The target is a bacterial DUF2442 domain-containing protein.

Target sequence: MEWDVIDVKVAGDFALVVRFQDGLQGAVKFSPSFFRGVFTHLANPPEFQKVHVVDGVVTWPGELDLAPDAMYAEIKRSGEWLLN

Starting nanobody (VHH), numbered sequentially along the chain: EVQLLESGGGEVQPGGSLRLSCAASGSISSKNPMSWYRQAPGKQREWVSTILINDVTVYAESVKGRFTISRDNAKNTLYLQMSSLRAEDTAVYYCARDESDSWGTPSDLKYWGQGTLVTVKP

Modelled complex:
Amino acid sequence: MEWDVIDVKVAGDFALVVRFQDGLQGAVKFSPSFFRGVFTHLANPPEFQKVHVVDGVVTWPGELDLAPDAMYAEIKRSGEWLLN
Amino acid sequence: EVQLLESGGGEVQPGGSLRLSCAASGSISSKNPMSWYRQAPGKQREWVSTILINDVTVYAESVKGRFTISRDNAKNTLYLQMSSLRAEDTAVYYCARDESDSWGTPSDLKYWGQGTLVTVKP
């Protein structure tokens, strides 16, 4: 799929840079308000830094992930995905 | 072969400002993510900031709001505008071309400059 993520890197506290299968690049930037519910523990930088790619999906341990199609659409539109 | 040359370092007082430049060979600034790193004495090189090919910028938390990365593709030059400098910003600053398959990884030294020293006096 064009929205498969093939690479992810942590870009400081609470941002990611990503590259998609088709070569598109962008940033995912997290506001503090995003870290609630199942994502609460990711406000801890060591936990946030465990991000990786599983089958084209940006994933953390515990099967937490970000929708790659939504990520692709926002990054294609504006270069970044702002998560609140 | 890629060559990168940093300049603009110097000695400043706390609260001061500096603008670092990185002259790059070829047209690499428009075709690659570009980054700044720094290395303080006795520490490992740490990532500071990256500008993506679409001009989206990301910053280490320790510099966010104080440093601005930019580039001028006509001049094939990367910049780091530093303001509100602190003693802990003292380091040798390096520019780097980030490969798409190894973004921000210090071990990919093939595309590093020689560095420029920034000293913030206590």

All structures and outcomes described here are model predictions, and none has been checked by experiment.

## Mutant 1: T57Q

T57Q, in the binder's CDR2, lowers predicted affinity relative to the starting design, which remains the template. The backbone of T57 hydrogen-bonds to target K29, whereas Q57 only grazes that residue, and binder V58 loses contact with target V17. Replacing the compact, β-branched threonine may disturb how this stretch of backbone lies against the target.

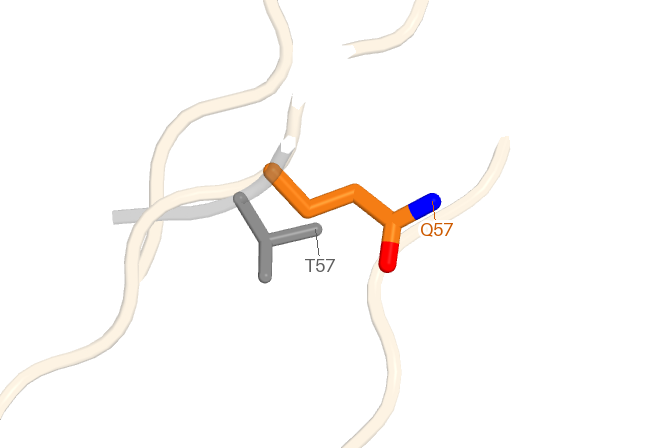
T57Q, with the old side chain in gray and the new one in orange; target residues, blue in these close-ups, are too distant to appear here. Only one of the repeated predictions is pictured each time, with dashes for its possible hydrogen bonds; the text follows the consensus of the predictions, so the two can differ.

## Mutant 2: N54Q

The CDR2 substitution N54Q is predicted to destabilize the complex. N54 hydrogen-bonds to the backbone of target Q25, while Q54 merely brushes target L24, Q25, I75 and G79. The extra methylene probably moves the amide out of bonding position without providing a substantial contact in exchange.

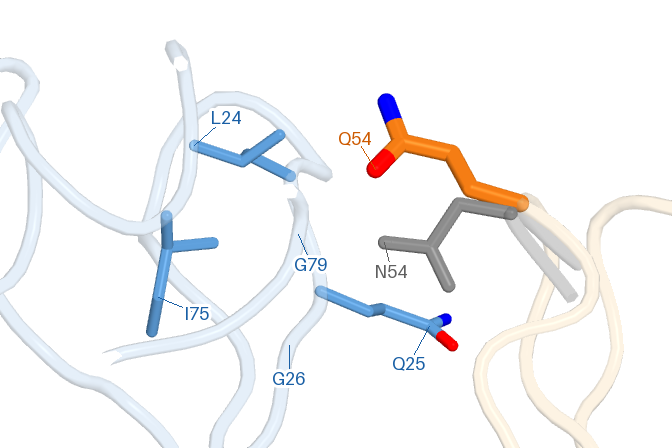
N54Q with target L24, Q25, G26, I75 and G79.

## Mutant 3: V56I/D98S/K110V

With V56I/D98S/K110V, predicted affinity falls sharply. The binder can no longer be placed reliably on the target. In the template, V56 of CDR2 rests against target G79, while D98 and K110 of CDR3 make no consistent target contact. Crowding at position 56 is plausible, but the three effects cannot be separated.

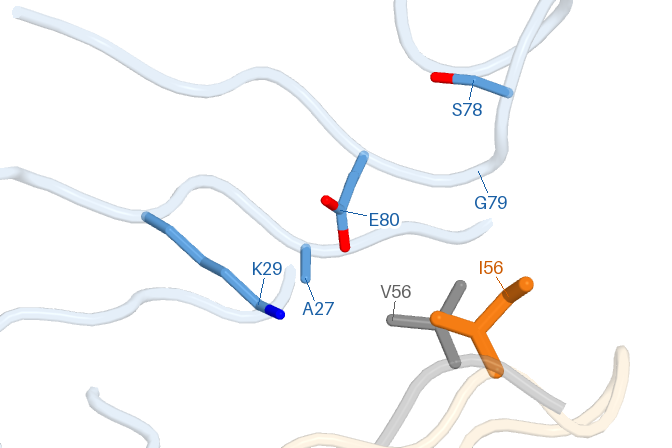
V56I with target A27, K29, S78, G79 and E80.

## Mutant 4: S102W

S102W, in CDR3, gives a better predicted binder and becomes the template. Serine hardly reaches target D7, but tryptophan lies across the target's strand residues D7, K9, V17, V18, R19 and Q25. Its broad ring likely covers both the valines and the aliphatic parts of the long polar side chains.

Nearby, binder D101 gains a salt bridge to target R19 and a backbone hydrogen bond to target Q25, while binder S100 loses its bond to R19.

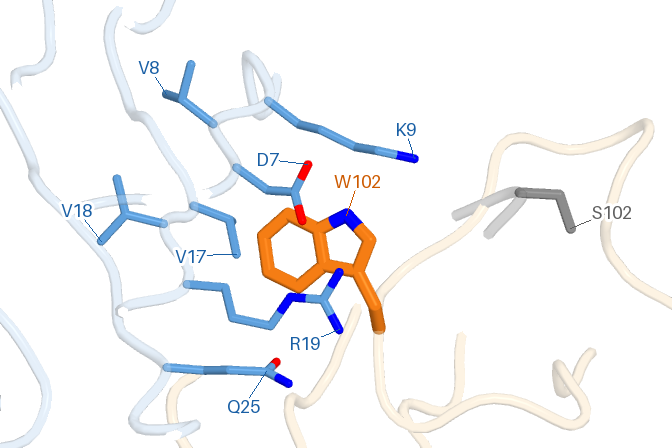
S102W, with the old binder laid onto the new pose, beside target D7, V8, K9, V17, V18, R19 and Q25.

## Mutant 5: V58T/W102S/K110D

The modelled interface deteriorates severely with V58T/W102S/K110D. Serine at 102 gives up the tryptophan's contacts, and T58 in CDR2 keeps target A11 but loses target V17. Binder position 110 stays out of contact. Both losses of nonpolar packing could contribute, in unknown proportions.

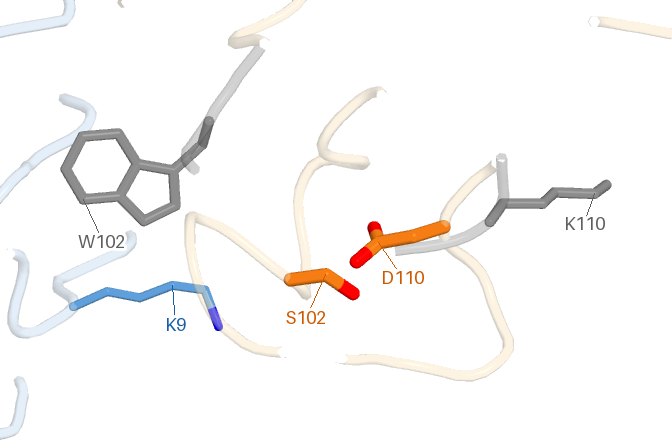
W102S and K110D, with the old binder laid onto the new pose and target K9 drawn.

## Mutant 6: W102D

Predicted affinity is lower with W102D. Aspartate finds no lasting partner, the binder shifts, and its D101 loses the bonds to target R19 and Q25. Although target K9 and R19 are positively charged, this patch seems to favor broad coverage over a small acidic group at 102.

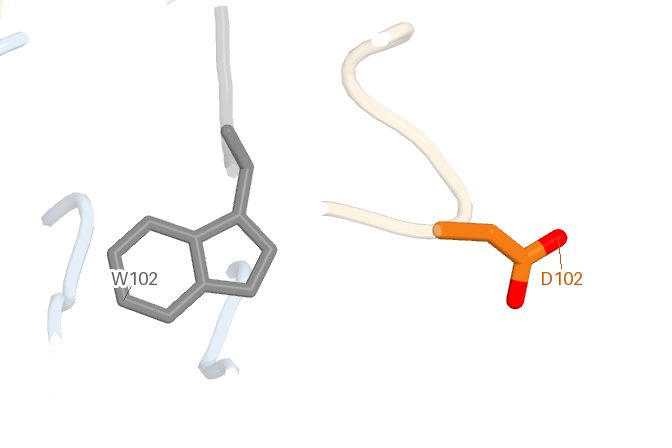
W102D, with the old binder laid onto the new pose and no target residue near enough to draw.

## Mutant 7: V58T

V58T alone is predicted to destabilize the complex greatly. No dependable binding mode emerges. The template's V58 sits against target A11 and V17, and threonine has almost the same shape, so the likely cost is a hydroxyl on a nonpolar patch. This substitution could by itself account for the loss in mutant 5.

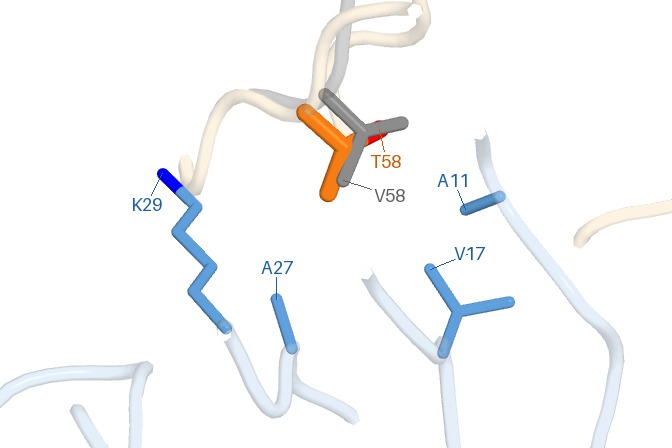
V58T with target A11, V17, A27 and K29.

## Mutant 8: I53Y/N54K/P106G

Predicted affinity rises with I53Y/N54K/P106G, and all three substitutions join W102 in the template. Binder positions 53 and 54, which previously engaged target Q25, now reach the end of a target helix: Y53 meets target L24 and K76, and K54 lies along target R77, S78 and G79. The longer side chains may help span this gap. Position 106 in CDR3 has no regular contact before or after, though glycine could loosen the loop. No single substitution can take the credit.

The pose also shifts. Binder V56 adds target E80, and framework E61 hydrogen-bonds to the backbone of target D13, despite their like charges. In CDR3, D101 loses its bonds, W102 retains only target K9, and W103 covers the strand patch.

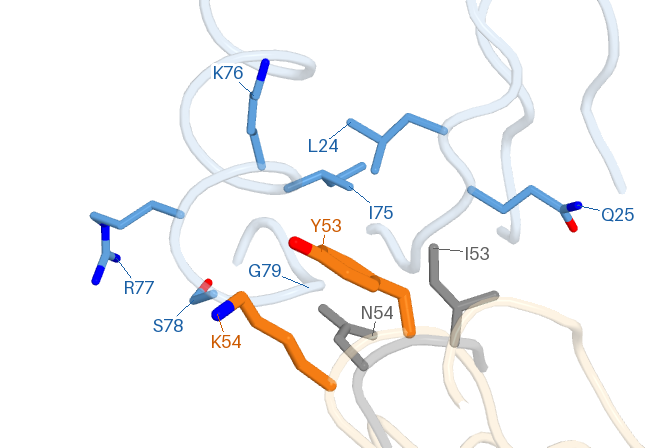
I53Y and N54K, with the old binder laid onto the new pose, beside target L24, Q25 and I75 to G79.

## Mutant 9: K54Y

K54Y makes a much poorer predicted binder. Its position on the target is too uncertain to assign contacts. Flexible lysine follows the target surface from R77 to G79, and a rigid, bulky ring may not fit the same path.

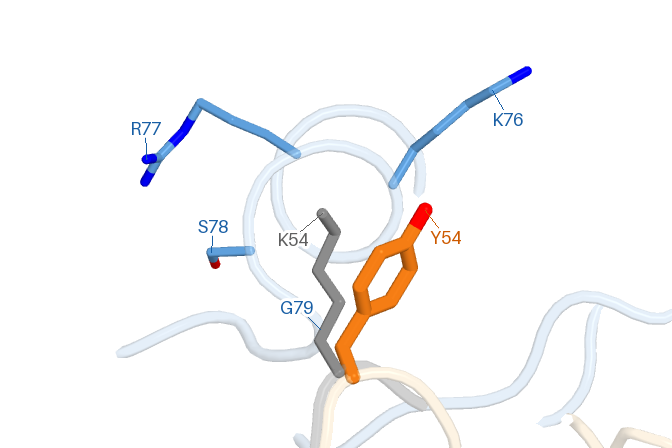
K54Y, laid onto the template's pose, with target K76, R77, S78 and G79.

## Mutant 10: V56L

Predicted affinity falls steeply with V56L. Valine fits against target G79 and E80, whereas the leucine mutant has no trustworthy docked arrangement. Contact with a glycine means a close approach to the target backbone, which probably leaves little room for an extra carbon. Mutant 3 is consistent with this reading.

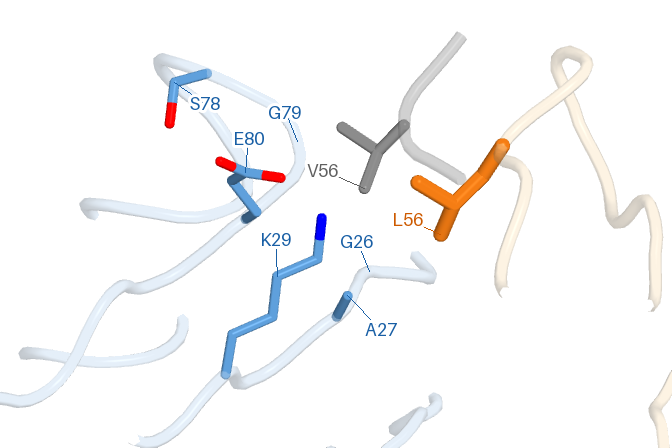
V56L with target G26, A27, K29, S78, G79 and E80.

## Mutant 11: Y53I/V58T/L109Y

The combination Y53I/V58T/L109Y has lower predicted affinity than the template. I53 touches target G79 in place of L24 and K76, T58 again loses target V17, and position 109 in CDR3 remains out of contact. The binder keeps a pose despite T58, so the severity of that substitution may depend on its surroundings.

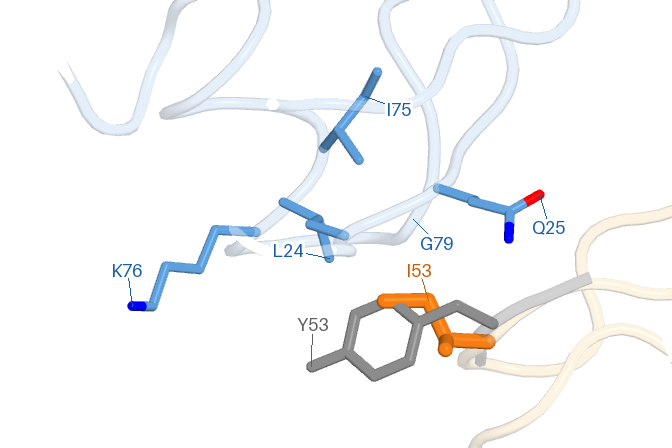
Y53I with target L24, Q25, I75, K76 and G79.

## Mutant 12: W103Q

W103Q, in CDR3, leaves predicted affinity about the same. W103 covers target D7, V8, K9, V17, V18 and R19 and hydrogen-bonds to target Q25, yet Q103 holds none of these. The contacts do not explain why so large a loss is tolerated. The template keeps W103.

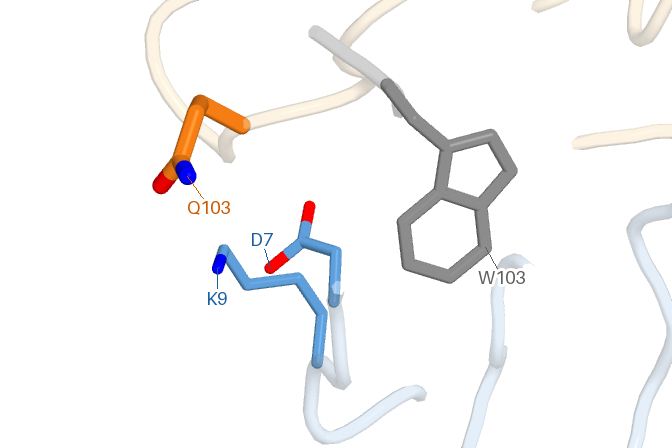
W103Q, with the old binder laid onto the new pose, beside target D7 and K9.

## Mutant 13: Y59W

The modelled interface neither improves nor deteriorates appreciably with Y59W, which is not carried forward. This CDR2 tyrosine only skims target A11 and G12, and tryptophan adds just a glancing contact with target K29. The position appears too peripheral for a larger ring to matter.

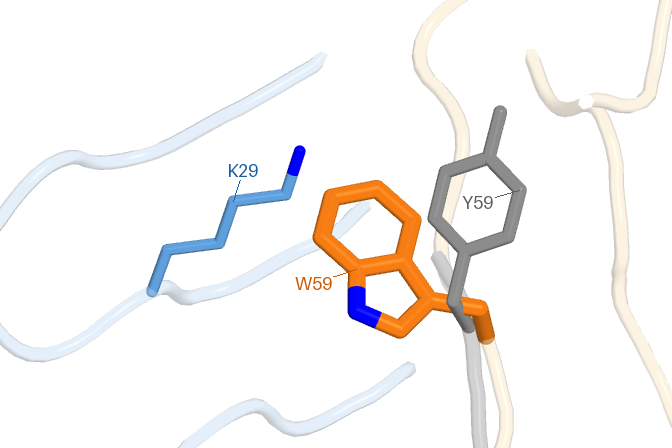
Y59W with target K29.

## Mutant 14: Y53R

Y53R gives a comparable predicted binder, so the template retains tyrosine. Arginine keeps the contact with target L24 and hydrogen-bonds to the backbone of target I75 and K76, chemistry that suits exposed carbonyls at a helix end. However, binder K54 loses target G79, and binder W103 trades target D7 and V8 for A11. These gains and losses may cancel.

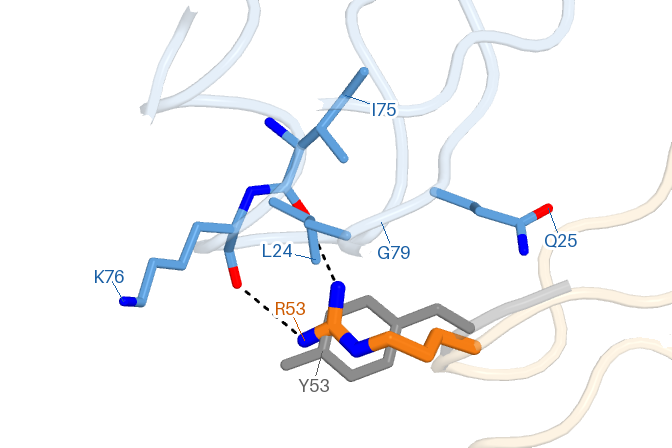
Y53R with target L24, Q25, I75, K76 and G79.

## Mutant 15: G104E

In CDR3, G104E is predicted to destabilize the complex. Glycine scarcely meets target K9, while glutamate forms a salt bridge with it. Binder D101 and W102 gain contacts too, but binder W103 loses target D7 and V8, and binder E61 loses its bond to target D13. A surface salt bridge competes with water and may not repay this rearrangement.

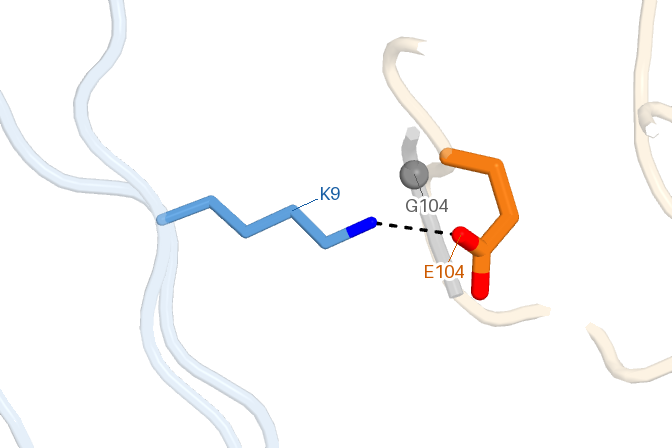
G104E with target K9.

## Mutant 16: Y53R/K54N/W102S

Predicted affinity is far lower for Y53R/K54N/W102S. No credible bound orientation remains. Since Y53R alone is neutral, suspicion falls on the two reversions, which remove the lysine at the target's helix end and the tryptophan against target K9. Neither is tested alone on this template.

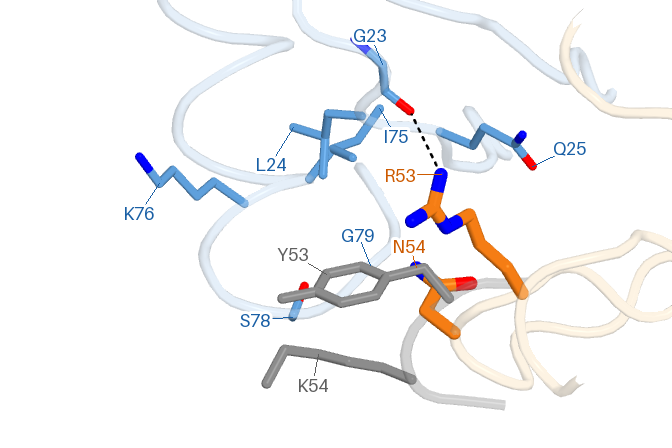
Y53R and K54N with target G23, L24, Q25, I75, K76, S78 and G79.

## Mutant 17: G104Y

With G104Y, predicted affinity holds roughly level, and the template is unchanged. Glycine's faint contact with target K9 disappears, and tyrosine establishes none of its own. The site evidently accepts bulk, suggesting that the G104E penalty comes from its charge or the accompanying rearrangement.

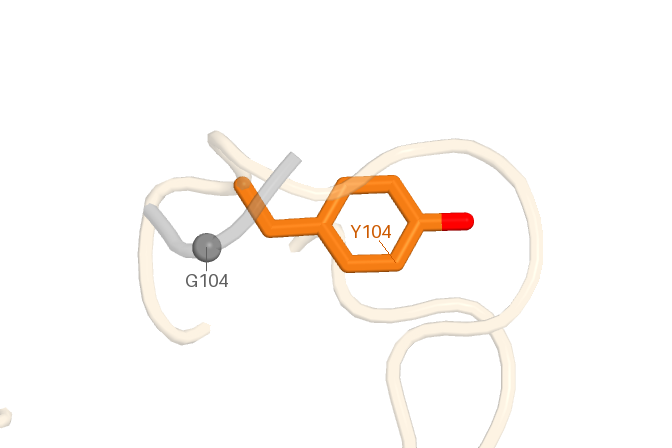
G104Y, with the old binder laid onto the new pose and no target residue within drawing range.

## Mutant 18: V56Y/W103D/T105Q

V56Y/W103D/T105Q is predicted to destabilize the complex severely. The bound geometry is too uncertain to interpret. Tyrosine at 56 is a plausible cause, given that even leucine is poorly tolerated there. Aspartate at 103 also replaces a ring with a negative charge near target D7, while binder T105 has no persistent contact to lose.

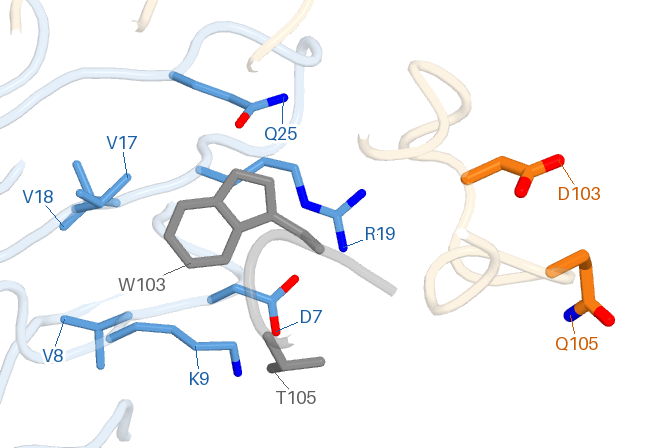
W103D and T105Q, laid onto the template's pose, with target D7, V8, K9, V17, V18, R19 and Q25.

## Mutant 19: Y53R/D101S/G104H

Predicted affinity is essentially unchanged by Y53R/D101S/G104H, and the substitutions are not kept. R53 again touches target L24 and bonds to the backbone of target I75 and K76. Neither S101 nor H104 engages the target, and the residues they replace make little or no contact in the template.

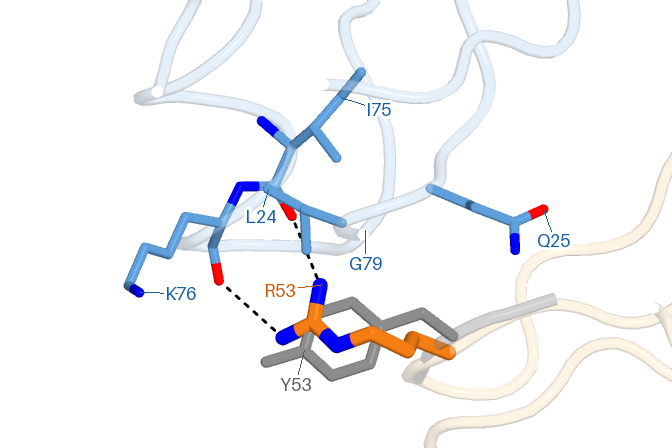
Y53R in the triple mutant, with target L24, Q25, I75, K76 and G79.

## Final design

The best design is mutant 8, carrying I53Y/N54K/S102W/P106G relative to the start. Its predicted affinity is far higher than the starting nanobody's, and its interface is modelled with moderate confidence.

Final sequence: EVQLLESGGGEVQPGGSLRLSCAASGSISSKNPMSWYRQAPGKQREWVSTILYKDVTVYAESVKGRFTISRDNAKNTLYLQMSSLRAEDTAVYYCARDESDWWGTGSDLKYWGQGTLVTVKP

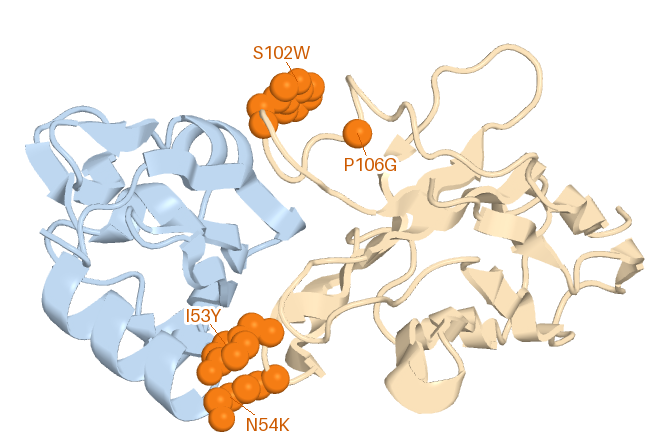
The whole final complex, with the target pale blue, the binder pale orange and side chains that differ from the start as orange spheres.

The predictions favor a closely fitted CDR2 with two small hydrophobic side chains: V56 against target G79 and E80, and V58 against target A11 and V17. Between them, binder T57 maintains a backbone bond to target K29. At the target's helix end, they favor a flexible lysine at binder position 54 and a long side chain at 53, either tyrosine or arginine. Binder P33, W47, L52 and E61 also make contact but are never varied.

In CDR3, the predictions favor tryptophan at 102, facing the target's strands. Binder W103 covers more of them in the final pose, yet glutamine serves about as well there, and positions 59 and 104 accept larger aromatic residues. The substitutions to avoid are added bulk at 56, a hydroxyl at 58, glutamine at 57, glutamine or tyrosine at 54, a small polar residue at 102, and glutamate at 104, even though it forms a salt bridge with target K9.